# An antibody against a halobacterial output domain

The surface this antibody Fv covers is an exposed helix, the loops on either side of it and part of a second helix. It belongs to the Halobacterial output domain-containing protein from Halobacteria. Every structure and outcome here is computed, and none is measured.

Target sequence: MVEDRITDGKRIGQLFASELTGLERGPLGAVSVDDAEPDVEPTAEGAYAFRVAADDEVVGTVSVTERTAQLALEAPTSFESEREDVTVEESGRVVVAHSGAAVKTLVDVVAATVD

Starting antibody: VH: EVQLVESGGGLVQPGGSLRLSCAASGFTFSDFIMNWVRQAPGKGLEWVGEIDSKSYEYTTHYAESVKGRFTISRDDSKNSLYLQMNSLKTEDTAVYYCARILLYIRDTEDPADREDPWGQGTTVTVSS VL: DIVMTQTPLSLSVTPGQPASISCKSSQSVLGDFGEEFFNWVLQKPGQSPQRLIYEASNRDSGVPDRFSGSGSGTDFTLKISRVEAEDVGVYYCMQLFGGRTFGQGTKLEIK

The predicted pose of the binder on its target:
């Protein structure tokens, strides 16, 4: 059976931003979404959407394509995922979510960075 | 089918204590923030508090009116949510609802995970 | 605390006529990337509350299309294009941006 997934890049970005900034949560309490561009038009290479910061230090930058949200990290992650809808690129500097189901993985990457 | 069933309500004197339980079924309980909401007789809805999943260290938040007196906990192995109420006051008299209240609609394979189920409520009466 | 103020607190409507409920938050409940942390909830007589509209404007499953939500940030509106007898109950707005806060409720009755 074909699964319905959210694959619109801006919507994936919104789900990620919601998870980061909804209610304050454990290790994510220090995390903020900064300098957001809610009117962004996605591009094939990735258009800037927002920054992720912890205690006023940038953790990474989120960009959107038509079909993905991409987290470019200030420091490479060793985080590994077996998920088909997650790609880790540039030697751990970019984590790509290909569906809204992958948002939790992006959150876990951020949480691991701030620990 | 998704179900939430509260229990443990009753009559208690001011200054007393009571523990409410909520049994969850039909969804992966451990994945979700869970909430208590109350409603005094003839009044509106009032959020009591929430508890997050294990992945977020079971972080809790409370309405100011109950901080220091109420404690929310959960047991994921029993699919159960709890509300420990201490130092009860007459203004705590209400129907208490267990609820899952989603912050946003997740991309999920299970349509049940997109619902905001509420239980039928359990009545707490704090009276001399 | 974010305060949610509903207007009116009571409505008496002739069947088939429209109804409109306003909700204002004391601060924006709009997320930085355009998320709306705002729901409408209905409590029918003798029942538990049920979500009606999520993310300000999206009807929940099974909600008739005569219900519509609109607004953003601090000002939100729920409209019922043609009120029916089954629509009676108390309507609450709710913010989810910081903690949870309900409006006072708007009681809808049939005239």
């Amino acid at each position: 059976m074909v699964e319905d997934r959210i694959t619109d890049g801006k919507r994936i970005g919104q789900l990620f931003a919601s998870e980061l900034t909804g209610l304050e949560r454990g290790p994510l309490g220090a995390v903020s979404v900064d300098d957001a561009e809610p009117d962004v038009e996605p591009t094939a290479e990735g258009a800037y959407a927002f920054r992720v910061a912890a205690d006023d230090e940038v953790v990474g930058t989120v960009s959107v394509t038509e079909r993905t949200a991409q987290l470019a990290l200030e420091a490479p992650t060793s985080f590994e995922s077996e998920r088909e809808d997650v790609t880790v690129e540039e030697s751990g500097r970019v984590v790509v979510a290909h569906s809204g189901a992958a948002v939790k993985t992006l959150v876990d990457v951020v949480a691991a960075t701030v620990d | 089918e998704v179900q939430l069933v509260e229990s443990g309500g009753g009559l208690v004197q001011p200054g007393g204590s009571l523990r409410l339980s909520c049994a969850a079924s039909g969804f992966t309980f451990s994945d979700f923030i869970m909430n208590w909401v109350r409603q005094a007789p003839g009044k509106g809805l009032e959020w009591v508090g929430e508890i997050d999943s294990k992945s977020y260290e079971y972080t809790t938040h409370y309405a100011e009116s109950v901080k220091g007196r109420f404690t929310i906990s959960r047991d994921d192995s029993k699919n159960s949510l709890y509300l420990q109420m201490n130092s009860l006051k007459t203004e705590d008299t209400a129907v208490y609802y267990c609820a899952r209240i989603l912050l946003y609609i997740r991309d999920t394979e299970d349509p049940a995970d997109r619902e905001d189920p509420w239980g039928q409520g359990t009545t707490v009466t704090v009276s001399s | 605390d974010i305060v949610m103020t509903q207007t009116p607190l009571s409505l008496s409507v002739t069947p088939g006529q429209p109804a409109s409920i306003s909700c204002k938050s004391s601060q924006s409940v709009l997320g930085d990337f355009g998320e709306e942390f705002f729901n409408w909830v209905l409590q029918k007589p003798g029942q538990s509350p049920q979500r009606l509209i999520y993310e300000a404007s999206n009807r929940d499953s099974g909600v008739p299309d005569r219900f519509s939500g609109s607004g953003s940030g601090t000002d939100f509106t729920l409209k019922i294009s043609r009120v029916e007898a089954e629509d009676v109950g108390v309507y609450y707005c709710m913010q989810l941006f910081g903690g949870r806060t309900f409006g006072q409720g708007t009681k809808l009755e049939i005239k």

Numbering runs sequentially along each chain and follows no antibody scheme. Antibody residues are marked heavy or light, and all others belong to the target.

## The target's Arg25 loop and amino terminus

Does the mutant with heavy p.Glu50Lys and light p.Phe37Thr hold the target more tightly than the start? Seemingly not; its predicted grip stays similar. Heavy Lys50 gains a hydrogen bond to the Glu24 backbone, while light Thr37 gives up the ring that rested on Ser18. Gain and loss may cancel, and the start remains the running best.

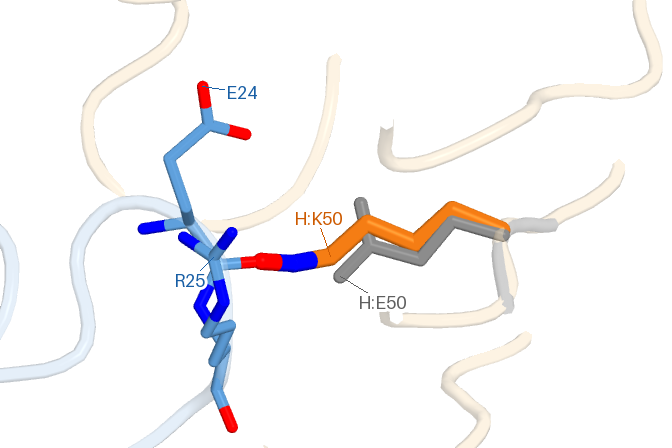
Heavy p.Glu50Lys near target Glu24 and Arg25, with the old binder laid onto the new pose, the old side chain gray, the new one orange and target residues blue. Throughout, dashed lines are the polar contacts of just the one model drawn; the text counts only contacts that most of the models share.

What do heavy p.Ile33Glu, p.Arg106Tyr and p.Glu109Asp do to complex formation? It is predicted to be strongly favoured. Previously, heavy Arg106 sat near Lys104 and heavy Glu109 near Glu3, each facing its own kind of charge. Now heavy Tyr106 lies against Lys104 and heavy Asp109 forms a salt bridge with Arg5, while heavy position 33 still only grazes Arg25. Relief of repulsion is a plausible cause, and all three mutations carry forward.

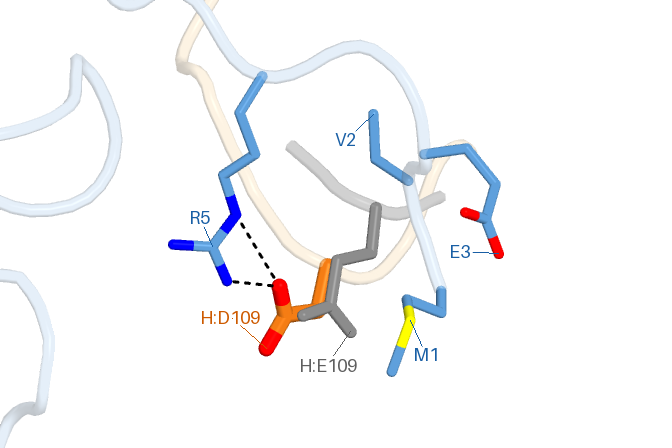
Heavy p.Glu109Asp with target Glu3 and Arg5.

## The central helix and its flanks

Do heavy p.Tyr106Glu, light p.Gly34Tyr and light p.Glu35Asn damage binding? They do; predicted binding suffers badly. In the running best, heavy Tyr106 meets Lys104, and light Glu35 lies along Gln14, Ala17 and Ser18, hydrogen bonding to the Ser18 backbone. The mutant cannot be placed reliably, so its contacts offer no explanation.

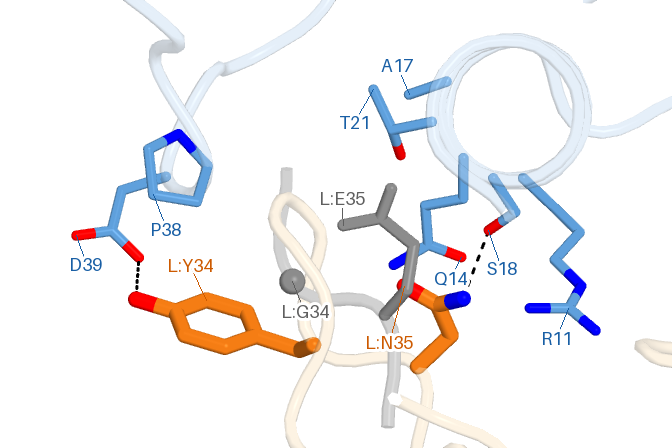
Light p.Glu35Asn and p.Gly34Tyr with target Gln14, Ser18 and Pro38.

Is binding impaired by heavy p.Tyr104Ile with light p.Phe37Leu? Yes, severely, in the prediction. Heavy Tyr104 covered Leu15, Ser18 and Glu19 and hydrogen bonded to Glu19, whereas isoleucine reaches only Ser18. Light Leu37 loses the hold that phenylalanine had on Ser18 and Thr21. The smaller side chains probably cover this helix less well than rings do.

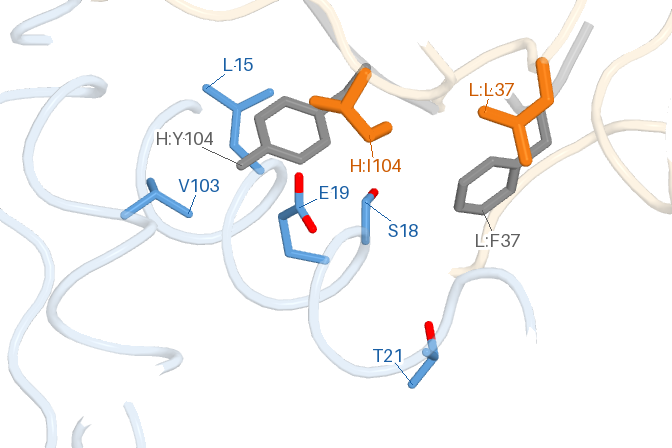
Heavy p.Tyr104Ile and light p.Phe37Leu with target Leu15, Ser18, Glu19 and Thr21.

Is the mutant with heavy p.Glu57Gly, heavy p.Asp109Glu and light p.Glu35Ile worse at binding than the running best? Yes, it is predicted to be far worse. The replaced residues touched Gly26 and Pro27, Arg5, and the central helix, respectively. No trustworthy pose emerges to show which change matters.

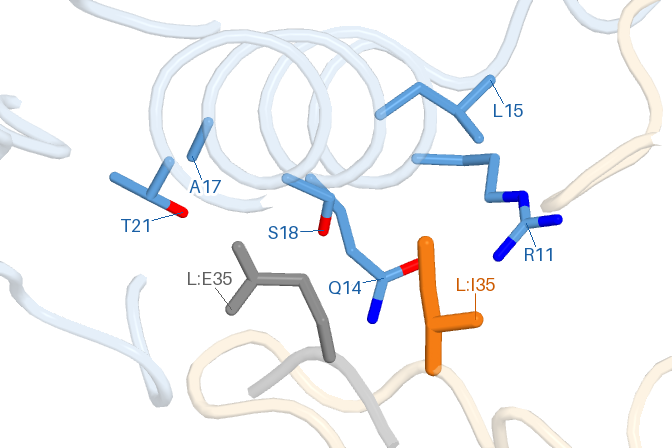
Light p.Glu35Ile with target Gln14, Ala17 and Ser18.

Do heavy p.Asp52Gln, heavy p.Asp107Val and light p.Glu35Trp tighten the hold? Seemingly not; the modelled grip loosens sharply. Heavy Gln52 trades a salt bridge with Arg25 for simple contact and a hydrogen bond to the Glu24 backbone. Heavy Val107 cannot make aspartate's hydrogen bonds to the backbones of Ile6, Gly100 and Ala101. Light Trp35 touches the helix but lacks the bond to Ser18. Packing seems a poor substitute for these polar links.

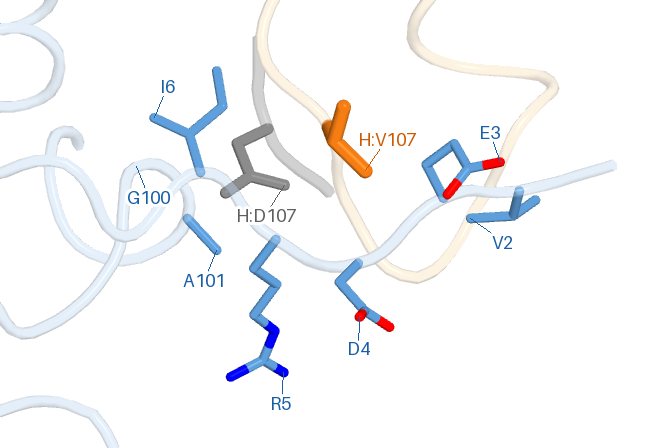
Heavy p.Asp107Val with target Arg5, Ile6, Gly100 and Ala101.

How do light p.Glu35Lys, p.Phe37Leu and p.Gly98Ile affect complex formation? It is predicted to be heavily disfavoured. They reverse a charge beside the helix, remove the ring on Ser18 and Thr21, and add bulk near Leu23. Without a dependable pose, the cause stays open.

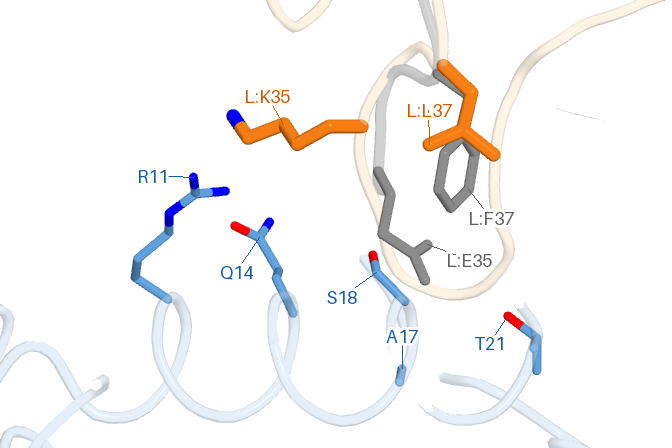
Light p.Glu35Lys and p.Phe37Leu with target Gln14, Ser18 and Thr21.

Do heavy p.Leu103Pro, light p.Glu35Ile and light p.Gly98Asn damage binding? They do; computed binding suffers. Light Ile35 keeps Gln14 but loses Ala17 and Ser18, including the hydrogen bond. Heavy Pro103 gives up only faint contacts, and light Asn98 merely brushes Leu23, as glycine did. Gains elsewhere, including a salt bridge from heavy Asp109 to Arg83, apparently fail to compensate.

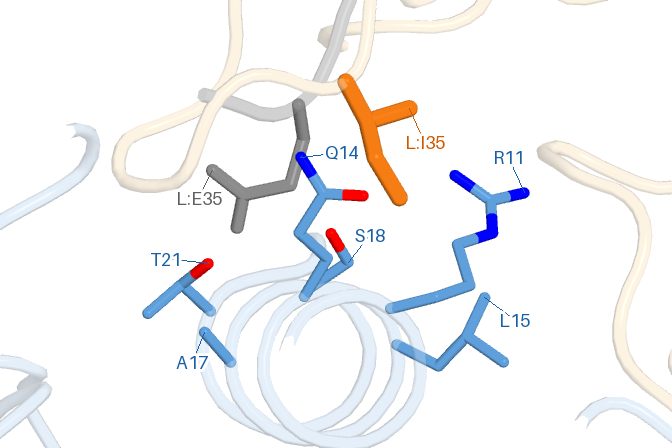
Light p.Glu35Ile beside target Gln14, Ala17 and Ser18.

## Around target Leu15, Ser18 and Glu19

Is binding impaired by heavy p.Tyr104Phe with light p.Asn58Ile? Not at all; it is predicted to be enhanced. Heavy Phe104 loses its contact and hydrogen bond with Glu19 but stays on Leu15 and Ser18. Heavy Tyr56 also loses its bond to Glu19, while heavy Tyr106 settles against Leu15 and Val103. Light position 58 makes no lasting contact either way. The ring at heavy 104 appears to matter more than its hydroxyl, though neither mutation is tested alone. Both carry forward.

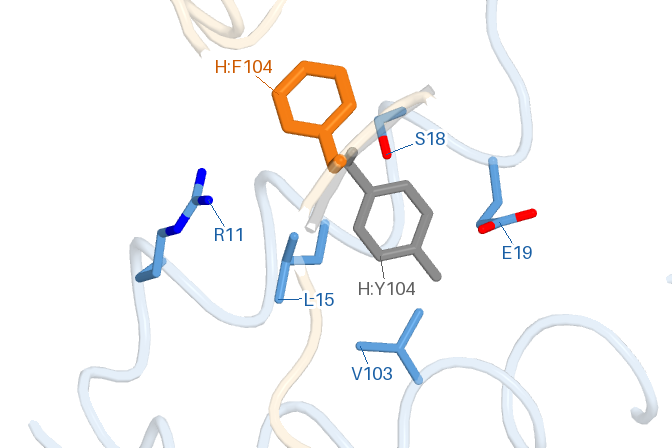
Heavy p.Tyr104Phe with target Leu15, Ser18, Glu19 and Val103.

Is the mutant with heavy p.Glu57Gly, light p.Glu35Ile and light p.Ile58Thr worse at binding than this running best? Yes, far worse, as modelled. Heavy Gly57 lets go of Gly26 and Pro27. Light Glu35 touched Ala17 and Ser18 and here hydrogen bonded to Thr21, but isoleucine meets only Gln14. Light Thr58 stays clear of the target. The pose shifts and heavy His61 loses Leu23 and Glu24, suggesting that the disturbance spreads.

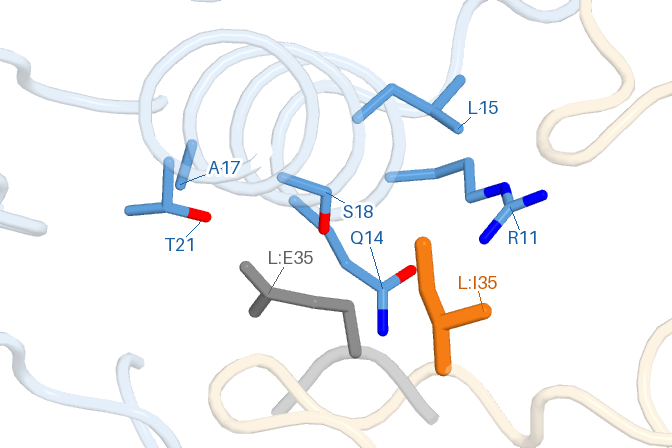
Light p.Glu35Ile with target Gln14, Ser18 and Thr21.

Do heavy p.Phe104Tyr, heavy p.Tyr106Val and light p.Glu35Ile give a tighter hold? Seemingly not; the predicted grip loosens greatly. Heavy Tyr104 regains its bond to Glu19, but heavy Val106 loses the tyrosine's contacts with Leu15, Glu19 and Val103. Light Ile35 again reaches only Gln14, and light Phe37 and light Phe97 come away from Thr21. Thinner coverage of the helix and its end is a likely cause.

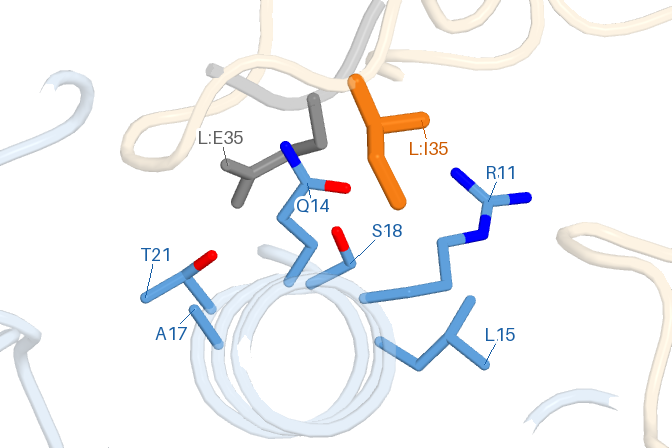
Light p.Glu35Ile near target Gln14, Ala17 and Thr21.

What happens to complex formation with heavy p.Thr59Arg and p.Tyr106Phe? It is predicted to be strongly disfavoured. Heavy Thr59 hydrogen bonded to the Gly26 backbone, and heavy Tyr106 to Glu19. Arginine may be too long for its site, and phenylalanine has no hydroxyl, but the mutant's pose is too uncertain to test either idea.

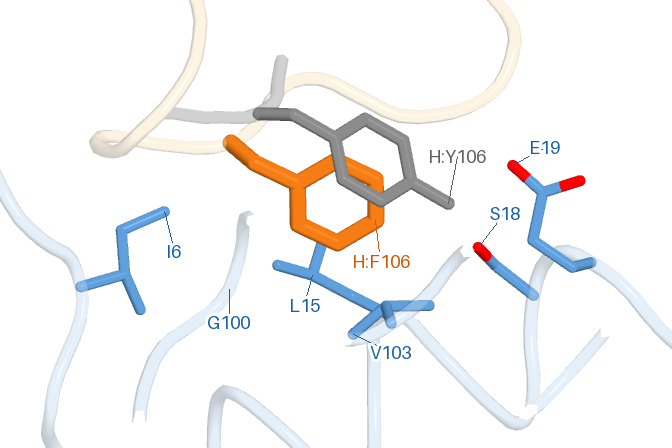
Heavy p.Tyr106Phe, laid onto the earlier design's pose, with target Leu15, Glu19 and Val103.

## Around target Arg5 and Arg11

Do heavy p.Ile105Asp, p.Tyr106Arg and p.Asp109Glu damage binding? They don't; predicted binding improves. Heavy Ile105 only skimmed Ile6, Arg11 and Leu15, whereas aspartate forms a salt bridge with Arg11. Heavy Glu109 keeps the bridge to Arg5 and also lies against it. Heavy Arg106 gives up the tyrosine's contacts and scarcely reaches Leu15. Heavy 106 and 109 thus return to their starting residues without the earlier like-charge contacts. The new bridge plausibly outweighs the lost packing, and all three mutations carry forward.

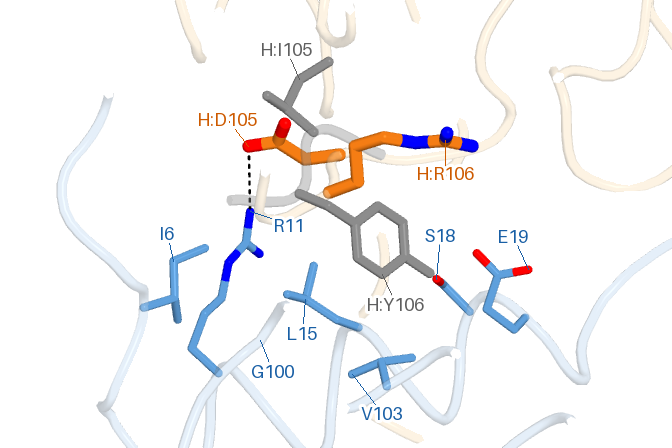
Heavy p.Tyr106Arg and p.Ile105Asp with target Ile6, Arg11 and Leu15.

Is binding impaired by heavy p.Asp107Met, heavy p.Arg114His and light p.Glu55Trp? Yes, it is expected to be greatly impaired. Heavy Met107 still touches Arg5 and Ile6 but forfeits the salt bridge to Arg5 and the backbone hydrogen bonds. Light Trp55 leans on Arg11 and Gln14, where glutamate paired with Arg11's charge. Heavy position 114 stays out of contact. Losing the two interface acids is the likeliest explanation.

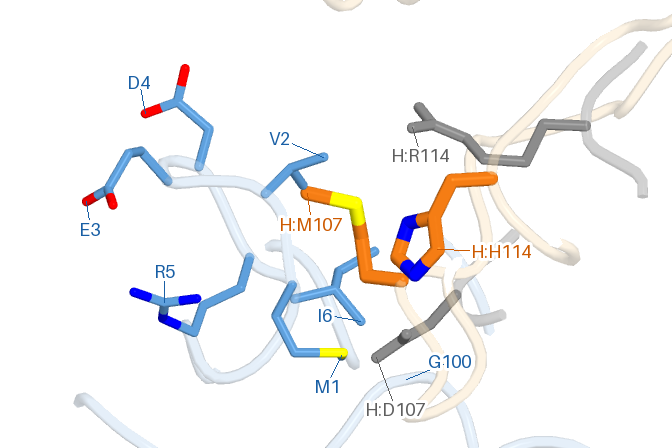
Heavy p.Asp107Met and p.Arg114His with target Asp4, Arg5, Ile6 and Gly100.

## The whole interface

The best design ranks far above the start and has a confidently predicted interface. It differs by heavy p.Ile33Glu, p.Tyr104Phe and p.Ile105Asp, plus light p.Asn58Ile.

Its sequence: VH: EVQLVESGGGLVQPGGSLRLSCAASGFTFSDFEMNWVRQAPGKGLEWVGEIDSKSYEYTTHYAESVKGRFTISRDDSKNSLYLQMNSLKTEDTAVYYCARILLFDRDTEDPADREDPWGQGTTVTVSS VL: DIVMTQTPLSLSVTPGQPASISCKSSQSVLGDFGEEFFNWVLQKPGQSPQRLIYEASIRDSGVPDRFSGSGSGTDFTLKISRVEAEDVGVYYCMQLFGGRTFGQGTKLEIK

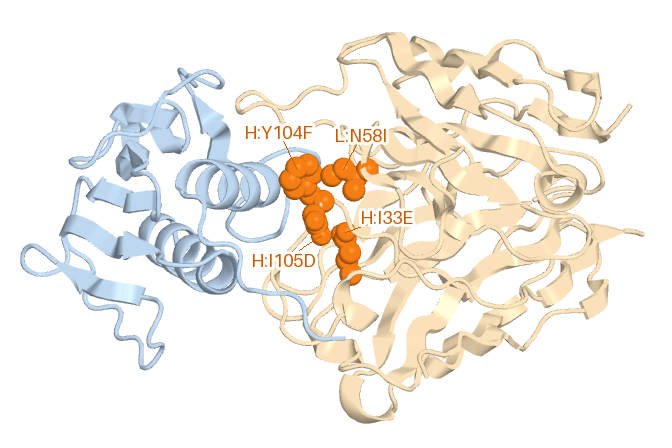
The whole complex, with the target pale blue, the antibody pale orange and side chains that differ from the start as orange spheres.

So what does this target want? Because the mutations come in groups, each lesson about one position is an inference. The predictions favour acids facing its arginines: heavy Asp105 and light Glu55 at Arg11, heavy Asp107 and an acid at heavy 109 at Arg5, and heavy Asp52 at Arg25. Heavy Asp107, heavy Thr59, heavy His61 and light Glu35 add hydrogen bonds to the target's backbone.

They also favour aromatic rings along the central helix, at heavy 104 and light 37. Light Phe33 and heavy Tyr56 make broad contacts too, though neither is varied. Heavy 106 can be tyrosine or arginine, apparently depending on its neighbours.

The predictions argue against hydrophobic replacements for the interface acids, aliphatic side chains at heavy 104 or light 37, glycine at heavy 57, and like charges held close together. They most consistently favour keeping light Glu35, since every mutant that replaces it falls below the running best.